The target is a MoaD/ThiS family protein from Candidatus Bathyarchaeota archaeon.

Target sequence: MENLKVTVRFYASLRERLGVKKVNLQLEEGSSFTSAMEKLAETLGNKADAIFDKLKIKDSVMVSVNNNLVKPSDLTELKLKDGDVIDIMPLPSGG

Starting antibody Fv, numbered sequentially along each chain: VH: QVQLVQSGAEVKKPGASVKVSCKAFGYTSTDVFIHWVRQAPGQGLEWVGWIVMNANFINYAQKFQGRVTMTRDTSISTAYMELSRLRSDDTAVYYCARELNDLPGLDIWGQGTMVTVSS VL: DIQMTQSPSSVSASVGDRVTIACRASESVGIALNWYQQRPGKAPQLLIYAASSLHSGVPSRFSGSGSGTDFTLTINSLQPEDFATYYCQQLKGYNVTFGGGTKLEIK

Here is the predicted structure of the unmutated complex.
Amino acid sequence: MENLKVTVRFYASLRERLGVKKVNLQLEEGSSFTSAMEKLAETLGNKADAIFDKLKIKDSVMVSVNNNLVKPSDLTELKLKDGDVIDIMPLPSGG
Amino acid sequence: QVQLVQSGAEVKKPGASVKVSCKAFGYTSTDVFIHWVRQAPGQGLEWVGWIVMNANFINYAQKFQGRVTMTRDTSISTAYMELSRLRSDDTAVYYCARELNDLPGLDIWGQGTMVTVSS
Amino acid sequence: DIQMTQSPSSVSASVGDRVTIACRASESVGIALNWYQQRPGKAPQLLIYAASSLHSGVPSRFSGSGSGTDFTLTINSLQPEDFATYYCQQLKGYNVTFGGGTKLEIK
Repeated sequence: MENLKVTVRFYASLRERLGVKKVNLQLEEGSSFTSAMEKLAETLGNKADAIFDKLKIKDSVMVSVNNNLVKPSDLTELKLKDGDVIDIMPLPSGG
Repeated sequence: QVQLVQSGAEVKKPGASVKVSCKAFGYTSTDVFIHWVRQAPGQGLEWVGWIVMNANFINYAQKFQGRVTMTRDTSISTAYMELSRLRSDDTAVYYCARELNDLPGLDIWGQGTMVTVSS
Repeated sequence: DIQMTQSPSSVSASVGDRVTIACRASESVGIALNWYQQRPGKAPQLLIYAASSLHSGVPSRFSGSGSGTDFTLTINSLQPEDFATYYCQQLKGYNVTFGGGTKLEIK
């Protein structure tokens, strides 16, 4: 049962590369951040490589969940709640 | 002309808080970092943190975690840095500086705000 | 955090000299290394970004080199207006660290 609604918002050059400002995801209750990113990659299709490398978020982007910066090492254990907002932006140094 | 203009000098007692403003003029880029960097008298540069103006990204230096709050008001192109529980070694000039998302480096700096903490 | 060590801490030189300032990172920062000039009583100004790229309006007598952990700022044919303190700064990842600074004094 897909009961979680999560919004993913894109900034800077990602908007141009992806052609969208945001994506709304419908997820199963109890979904992890990793599950949400898999669904996002499916939604983005061949444009997913702007954010992902080998099914992982690139070190060249940064991620915030509900206004809290999340380092890549912390993402795999993060659980999502209904109404969560995920922000994605390129890291300026190209990381 | 692109510039950052900061609020005026502050004199504070230990235990107080200070909030410094940094207003941007002459550019319309929305995906910029505003860094805060301080310099105690006769000392080098010390990074305090950064905030992104039009996105929900904030990062603080570990030394200031728990005492610093960075905010922004995009309607007036202004970033703020608030430092609480001030002590004498917080006496410094506090600079804001811009980093463009697509060009590394702090390319525009404010004029600095002297914050003096004395008993 | 990545530690940045500058050397020397100060240097005296004459107009026309070639001056070299070193910066060392405690771990590799790739080319994510910037240089700033700070004249007395003024805010710092960006000189060089990405280790070797001159910022707009910076005279060609300034140059940067290096990658990884070892970086150099060079001023060819020192001018009177180059009296200032120079800072390196790493910008790898999320956090920022400055070097301790090098004060350049003109004889």

All structures here are predicted, and the binding outcomes are computed from their interfaces rather than measured.

Problem: How does a candidate with heavy I58R, heavy N101D and light G93D compare with the start?

Solution: It scores far below. Heavy N101 in CDR-H3 originally meets target M89 and hydrogen-bonds to target P90's backbone. A charge may be costly there, but the candidate has no reliable pose to explain the loss.

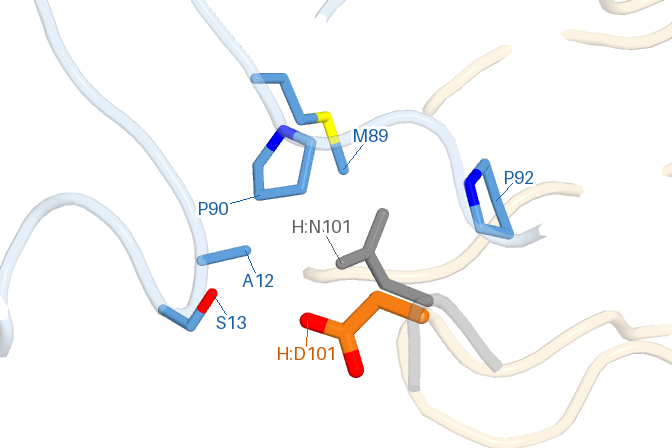
Heavy N101D is overlaid on the earlier pose, old side chain gray and new orange, beside target M89 and P90 in blue. In every panel, a dashed line is a polar contact in that particular model; the discussion ignores those that don't recur across predictions.

Problem: What do heavy A55P, heavy F57M and light L91V do?

Solution: They bring a predicted gain, making this the running best. In CDR-H2, proline reaches beyond target Y11 to D87 and M89, while methionine keeps target M62, S64 and D87. Light V91 preserves a backbone hydrogen bond to target S93. A better fit against the target's strands may outweigh heavy N56's lost hydrogen bonds.

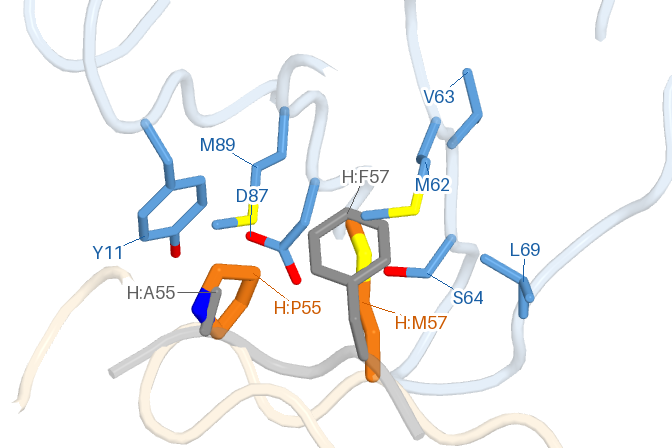
Heavy F57M and A55P appear with target Y11, M62, D87 and M89.

Problem: What follows from adding heavy T30D and E99Q?

Solution: The candidate scores above the running best and replaces it. In CDR-H3, glutamine still rests on target P92 and now hydrogen-bonds to its backbone, plausibly because an amide can donate where glutamate cannot. Heavy position 30 makes no lasting contact either way.

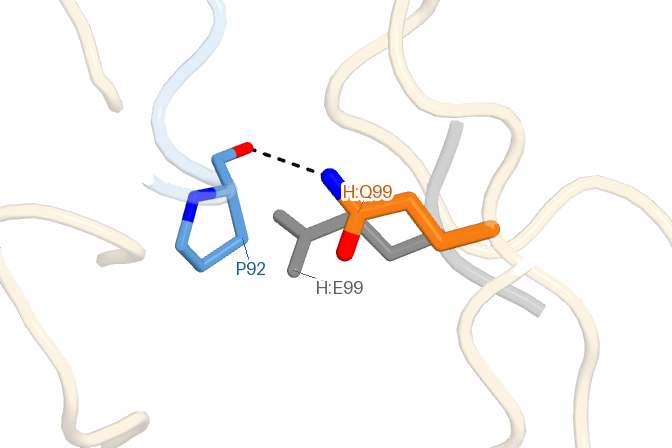
Heavy E99Q is shown beside target P92.

Problem: How do heavy D31M, heavy F33V and light G93M fare?

Solution: The predicted loss is large. In CDR-H1, methionine gives up a hydrogen bond to target A12's backbone, and valine seems too small to replace a ring spanning target M62, M89 and P92. The pose also shifts.

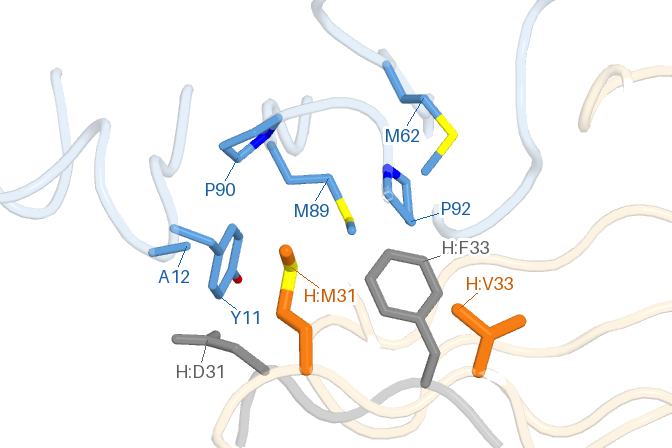
Heavy D31M and F33V appear with target A12, M62, M89 and P92.

Problem: Where do heavy P55A, N56S and M57L place the candidate?

Solution: It scores below the running best. Alanine keeps target Y11 but lets go of D87 and M89, and leucine trades target D87 for L69. New contacts elsewhere apparently fail to compensate.

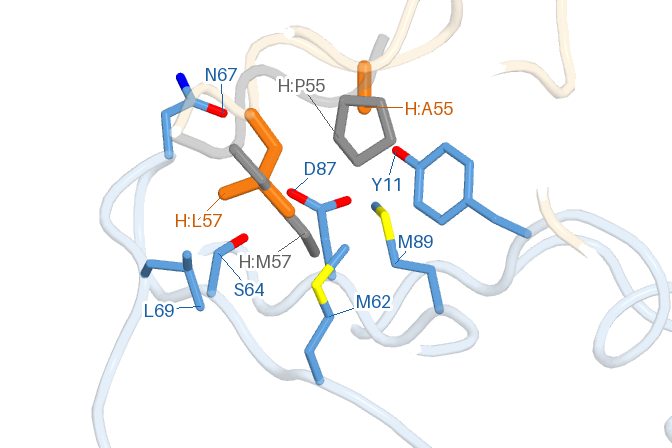
Heavy M57L and P55A are drawn with target Y11, L69, D87 and M89.

Problem: What is the effect of heavy N101Q with light K92Y?

Solution: The prediction is essentially unchanged, so neither substitution is kept. Glutamine retains target A12 without M89, and light position 92 in CDR-L3 has only a glancing contact with target S93 to lose.

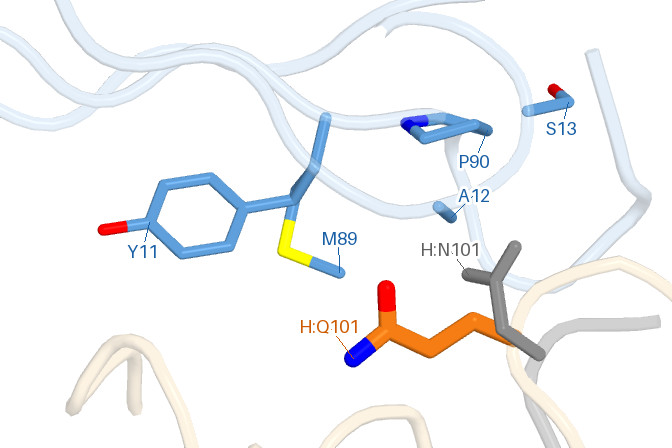
Heavy N101Q is shown with target A12 and M89.

Problem: What happens with heavy D31L and light G93K?

Solution: A large predicted loss follows. Leucine lies against target A12 and M89, but its side chain cannot hydrogen-bond. Lysine finds no steady partner and may fit poorly where glycine skirts target L91 through S93.

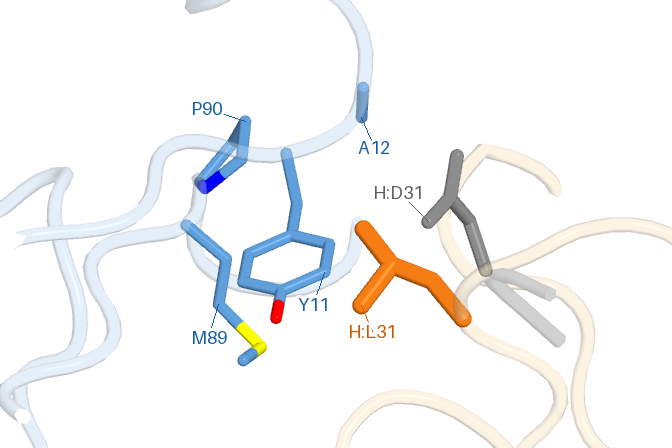
Heavy D31L appears beside target A12 and M89.

Problem: How does a candidate carrying heavy F33Y and M57F score?

Solution: It falls far below the running best. Tyrosine keeps the old ring's contacts and adds a hydrogen bond to target P90's backbone, while heavy F57 exchanges target M89 for V63 and L69. Some packing disappears elsewhere, but the contacts do not explain so large a drop.

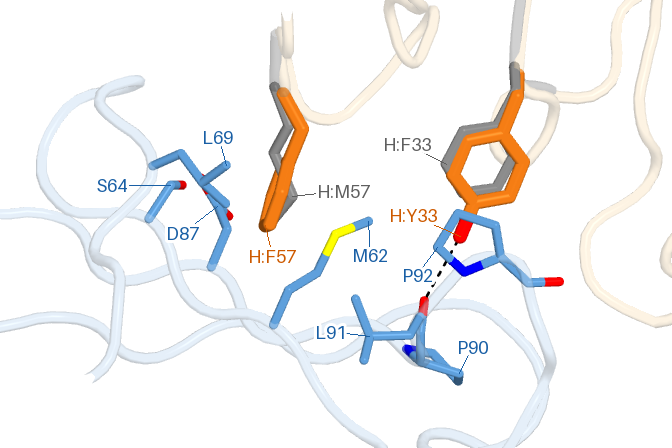
Heavy M57F and F33Y are drawn with target M62, L69, P90 and P92.

Problem: What comes of heavy D31N, heavy W50R and light K92D?

Solution: The result is a large predicted loss. Heavy W50 in CDR-H2 covers target M62 and P92, a nonpolar patch that arginine largely vacates and probably suits poorly. The hydrogen bonds to the backbone of target A12 and P92 also vanish.

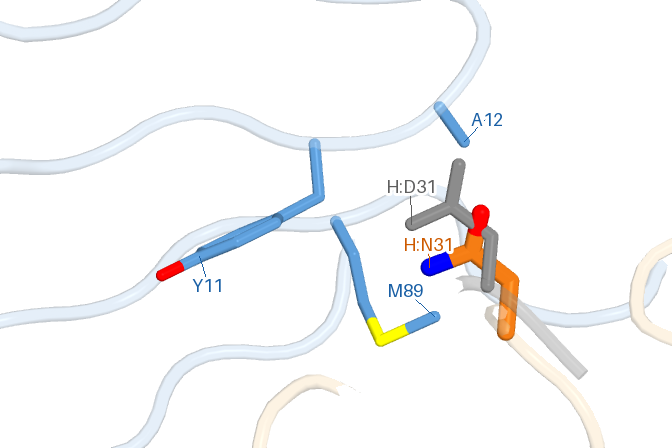
Heavy D31N is shown with target Y11, A12 and M89.

Problem: How do heavy V52P, M57F and N101Q compare with the running best?

Solution: The candidate scores below it. Proline in CDR-H2 loses valine's contact with target M89, and glutamine only grazes target A12 and M89. Thinner cover of that hydrophobic methionine may be the cost.

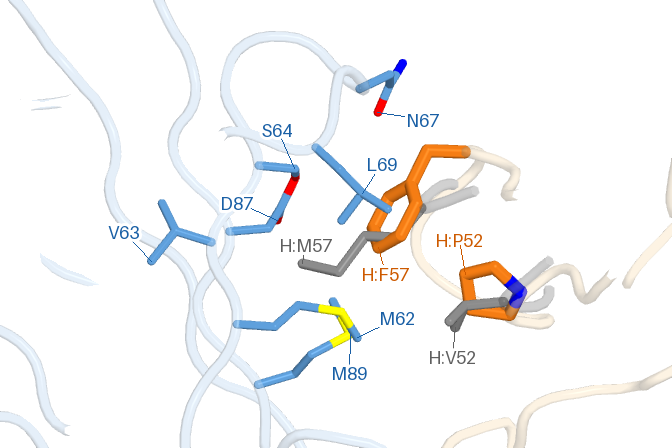
Heavy M57F and V52P appear with target M62, S64, L69 and M89.

Problem: What do heavy W50M, light K92H and light G93L yield?

Solution: They yield a large predicted loss. Methionine settles on target L69 instead of M62 and P92, and light Y94 leaves target L91. Removing the broad ring, crowding the glycine site, or both could be responsible.

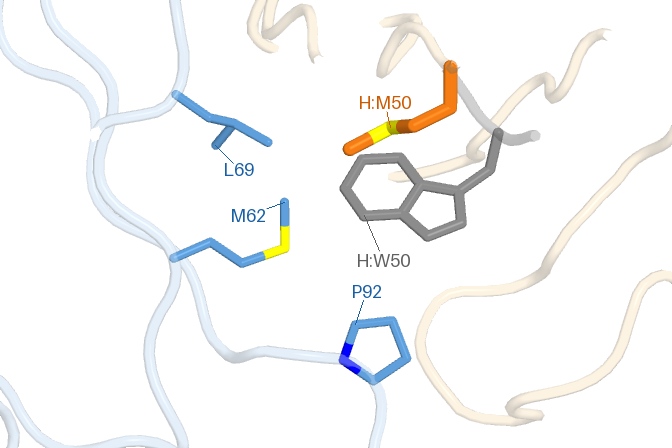
Heavy W50M is drawn with target M62, L69 and P92.

Problem: Where does a candidate with heavy F33I and M57Q land?

Solution: It scores far below the running best. Isoleucine keeps only target P92, and both substituted residues leave target M62. Glutamine's new hydrogen bond to target S64 seems a poor return for the lost hydrophobic packing.

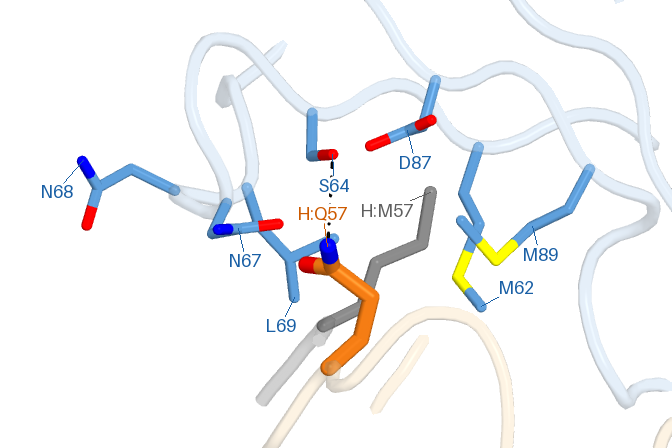
Heavy M57Q appears with target M62, S64, N67 and M89.

Problem: What happens with heavy D31S, N56R and N101M?

Solution: A predicted gain makes this the running best. Methionine adds target P90 to the contacts with A12 and M89, plausibly suiting that nonpolar surface. Heavy R56 hydrogen-bonds through its backbone to target N67, and heavy D102 now bonds to target S13. Together these may offset serine's loss of the bond to target A12.

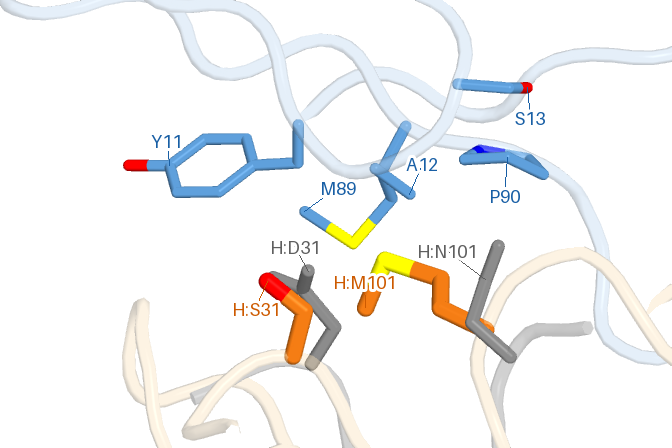
Heavy N101M and D31S are shown with target A12, S13, M89 and P90.

Problem: How do heavy P55F, light V91N and light G93W fare?

Solution: The candidate scores far below the running best. Phenylalanine meets the same residues as proline, asparagine bonds to target P92's backbone, and tryptophan reaches target L91, while heavy R56 loses its bond. Added bulk may strain the loops, but the contacts leave the drop largely unexplained.

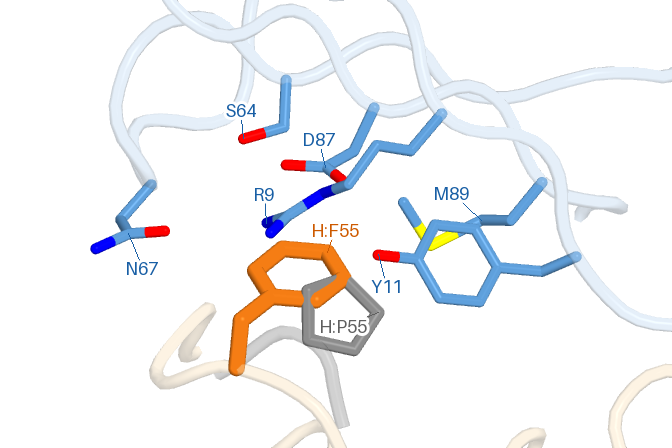
Heavy P55F is drawn with target Y11, D87 and M89.

Problem: What is the effect of light V91T and Y94Q?

Solution: The candidate scores about level with the running best, which stays. Threonine moves from target S93 to P92. Glutamine keeps target L69 and loses M62 and L91, perhaps compensating with a hydrogen bond to target V70's backbone.

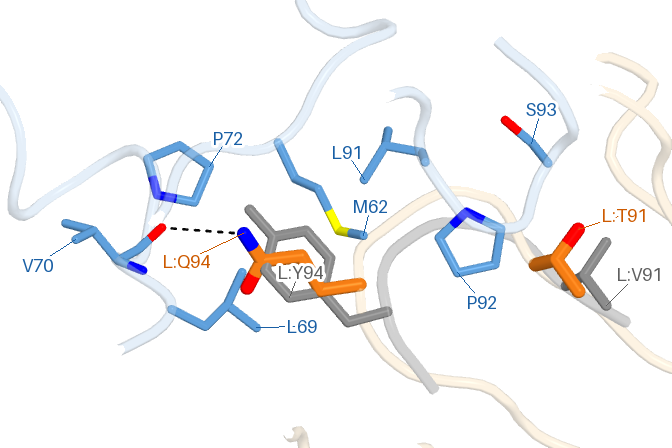
Light Y94Q and V91T appear with target M62, L69, V70 and P92.

The best design overall scores far above the start, carrying heavy T30D, D31S, A55P, N56R, F57M, E99Q and N101M, plus light L91V.

Final sequence: VH: QVQLVQSGAEVKKPGASVKVSCKAFGYTSDSVFIHWVRQAPGQGLEWVGWIVMNPRMINYAQKFQGRVTMTRDTSISTAYMELSRLRSDDTAVYYCARQLMDLPGLDIWGQGTMVTVSS VL: DIQMTQSPSSVSASVGDRVTIACRASESVGIALNWYQQRPGKAPQLLIYAASSLHSGVPSRFSGSGSGTDFTLTINSLQPEDFATYYCQQVKGYNVTFGGGTKLEIK

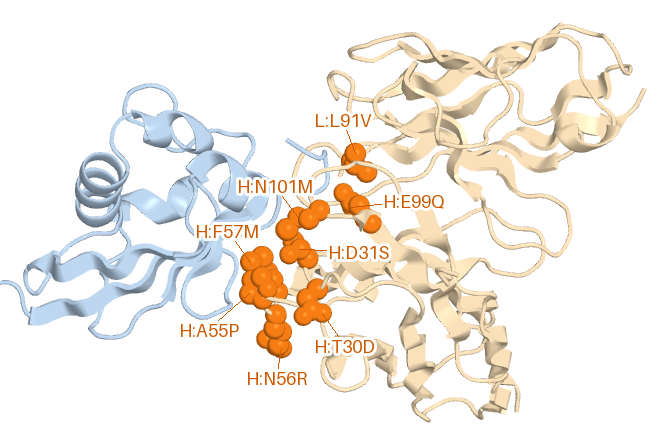
The final complex shows the target in pale blue, the binder in pale orange and the substituted side chains as orange spheres.

The predictions favor nonpolar cover of target M62, M89 and P92, supplied by aromatic heavy F33 and W50, compact heavy V52 and P55, and flexible heavy M57 and M101. Around this patch they favor hydrogen bonds from heavy Q99's amide to target P92, heavy D102 to target S13, and heavy R56's backbone to target N67. Light V91 and Y94 add packing but tolerate a pair of polar replacements.

The predictions argue against replacing heavy F33, heavy W50 or light G93, since every candidate that does so suffers a large loss. At heavy position 31, aspartate and serine appear in favored designs, whereas methionine, leucine and asparagine accompany large losses. All substitutions come in groups, so these preferences for single positions remain inferences.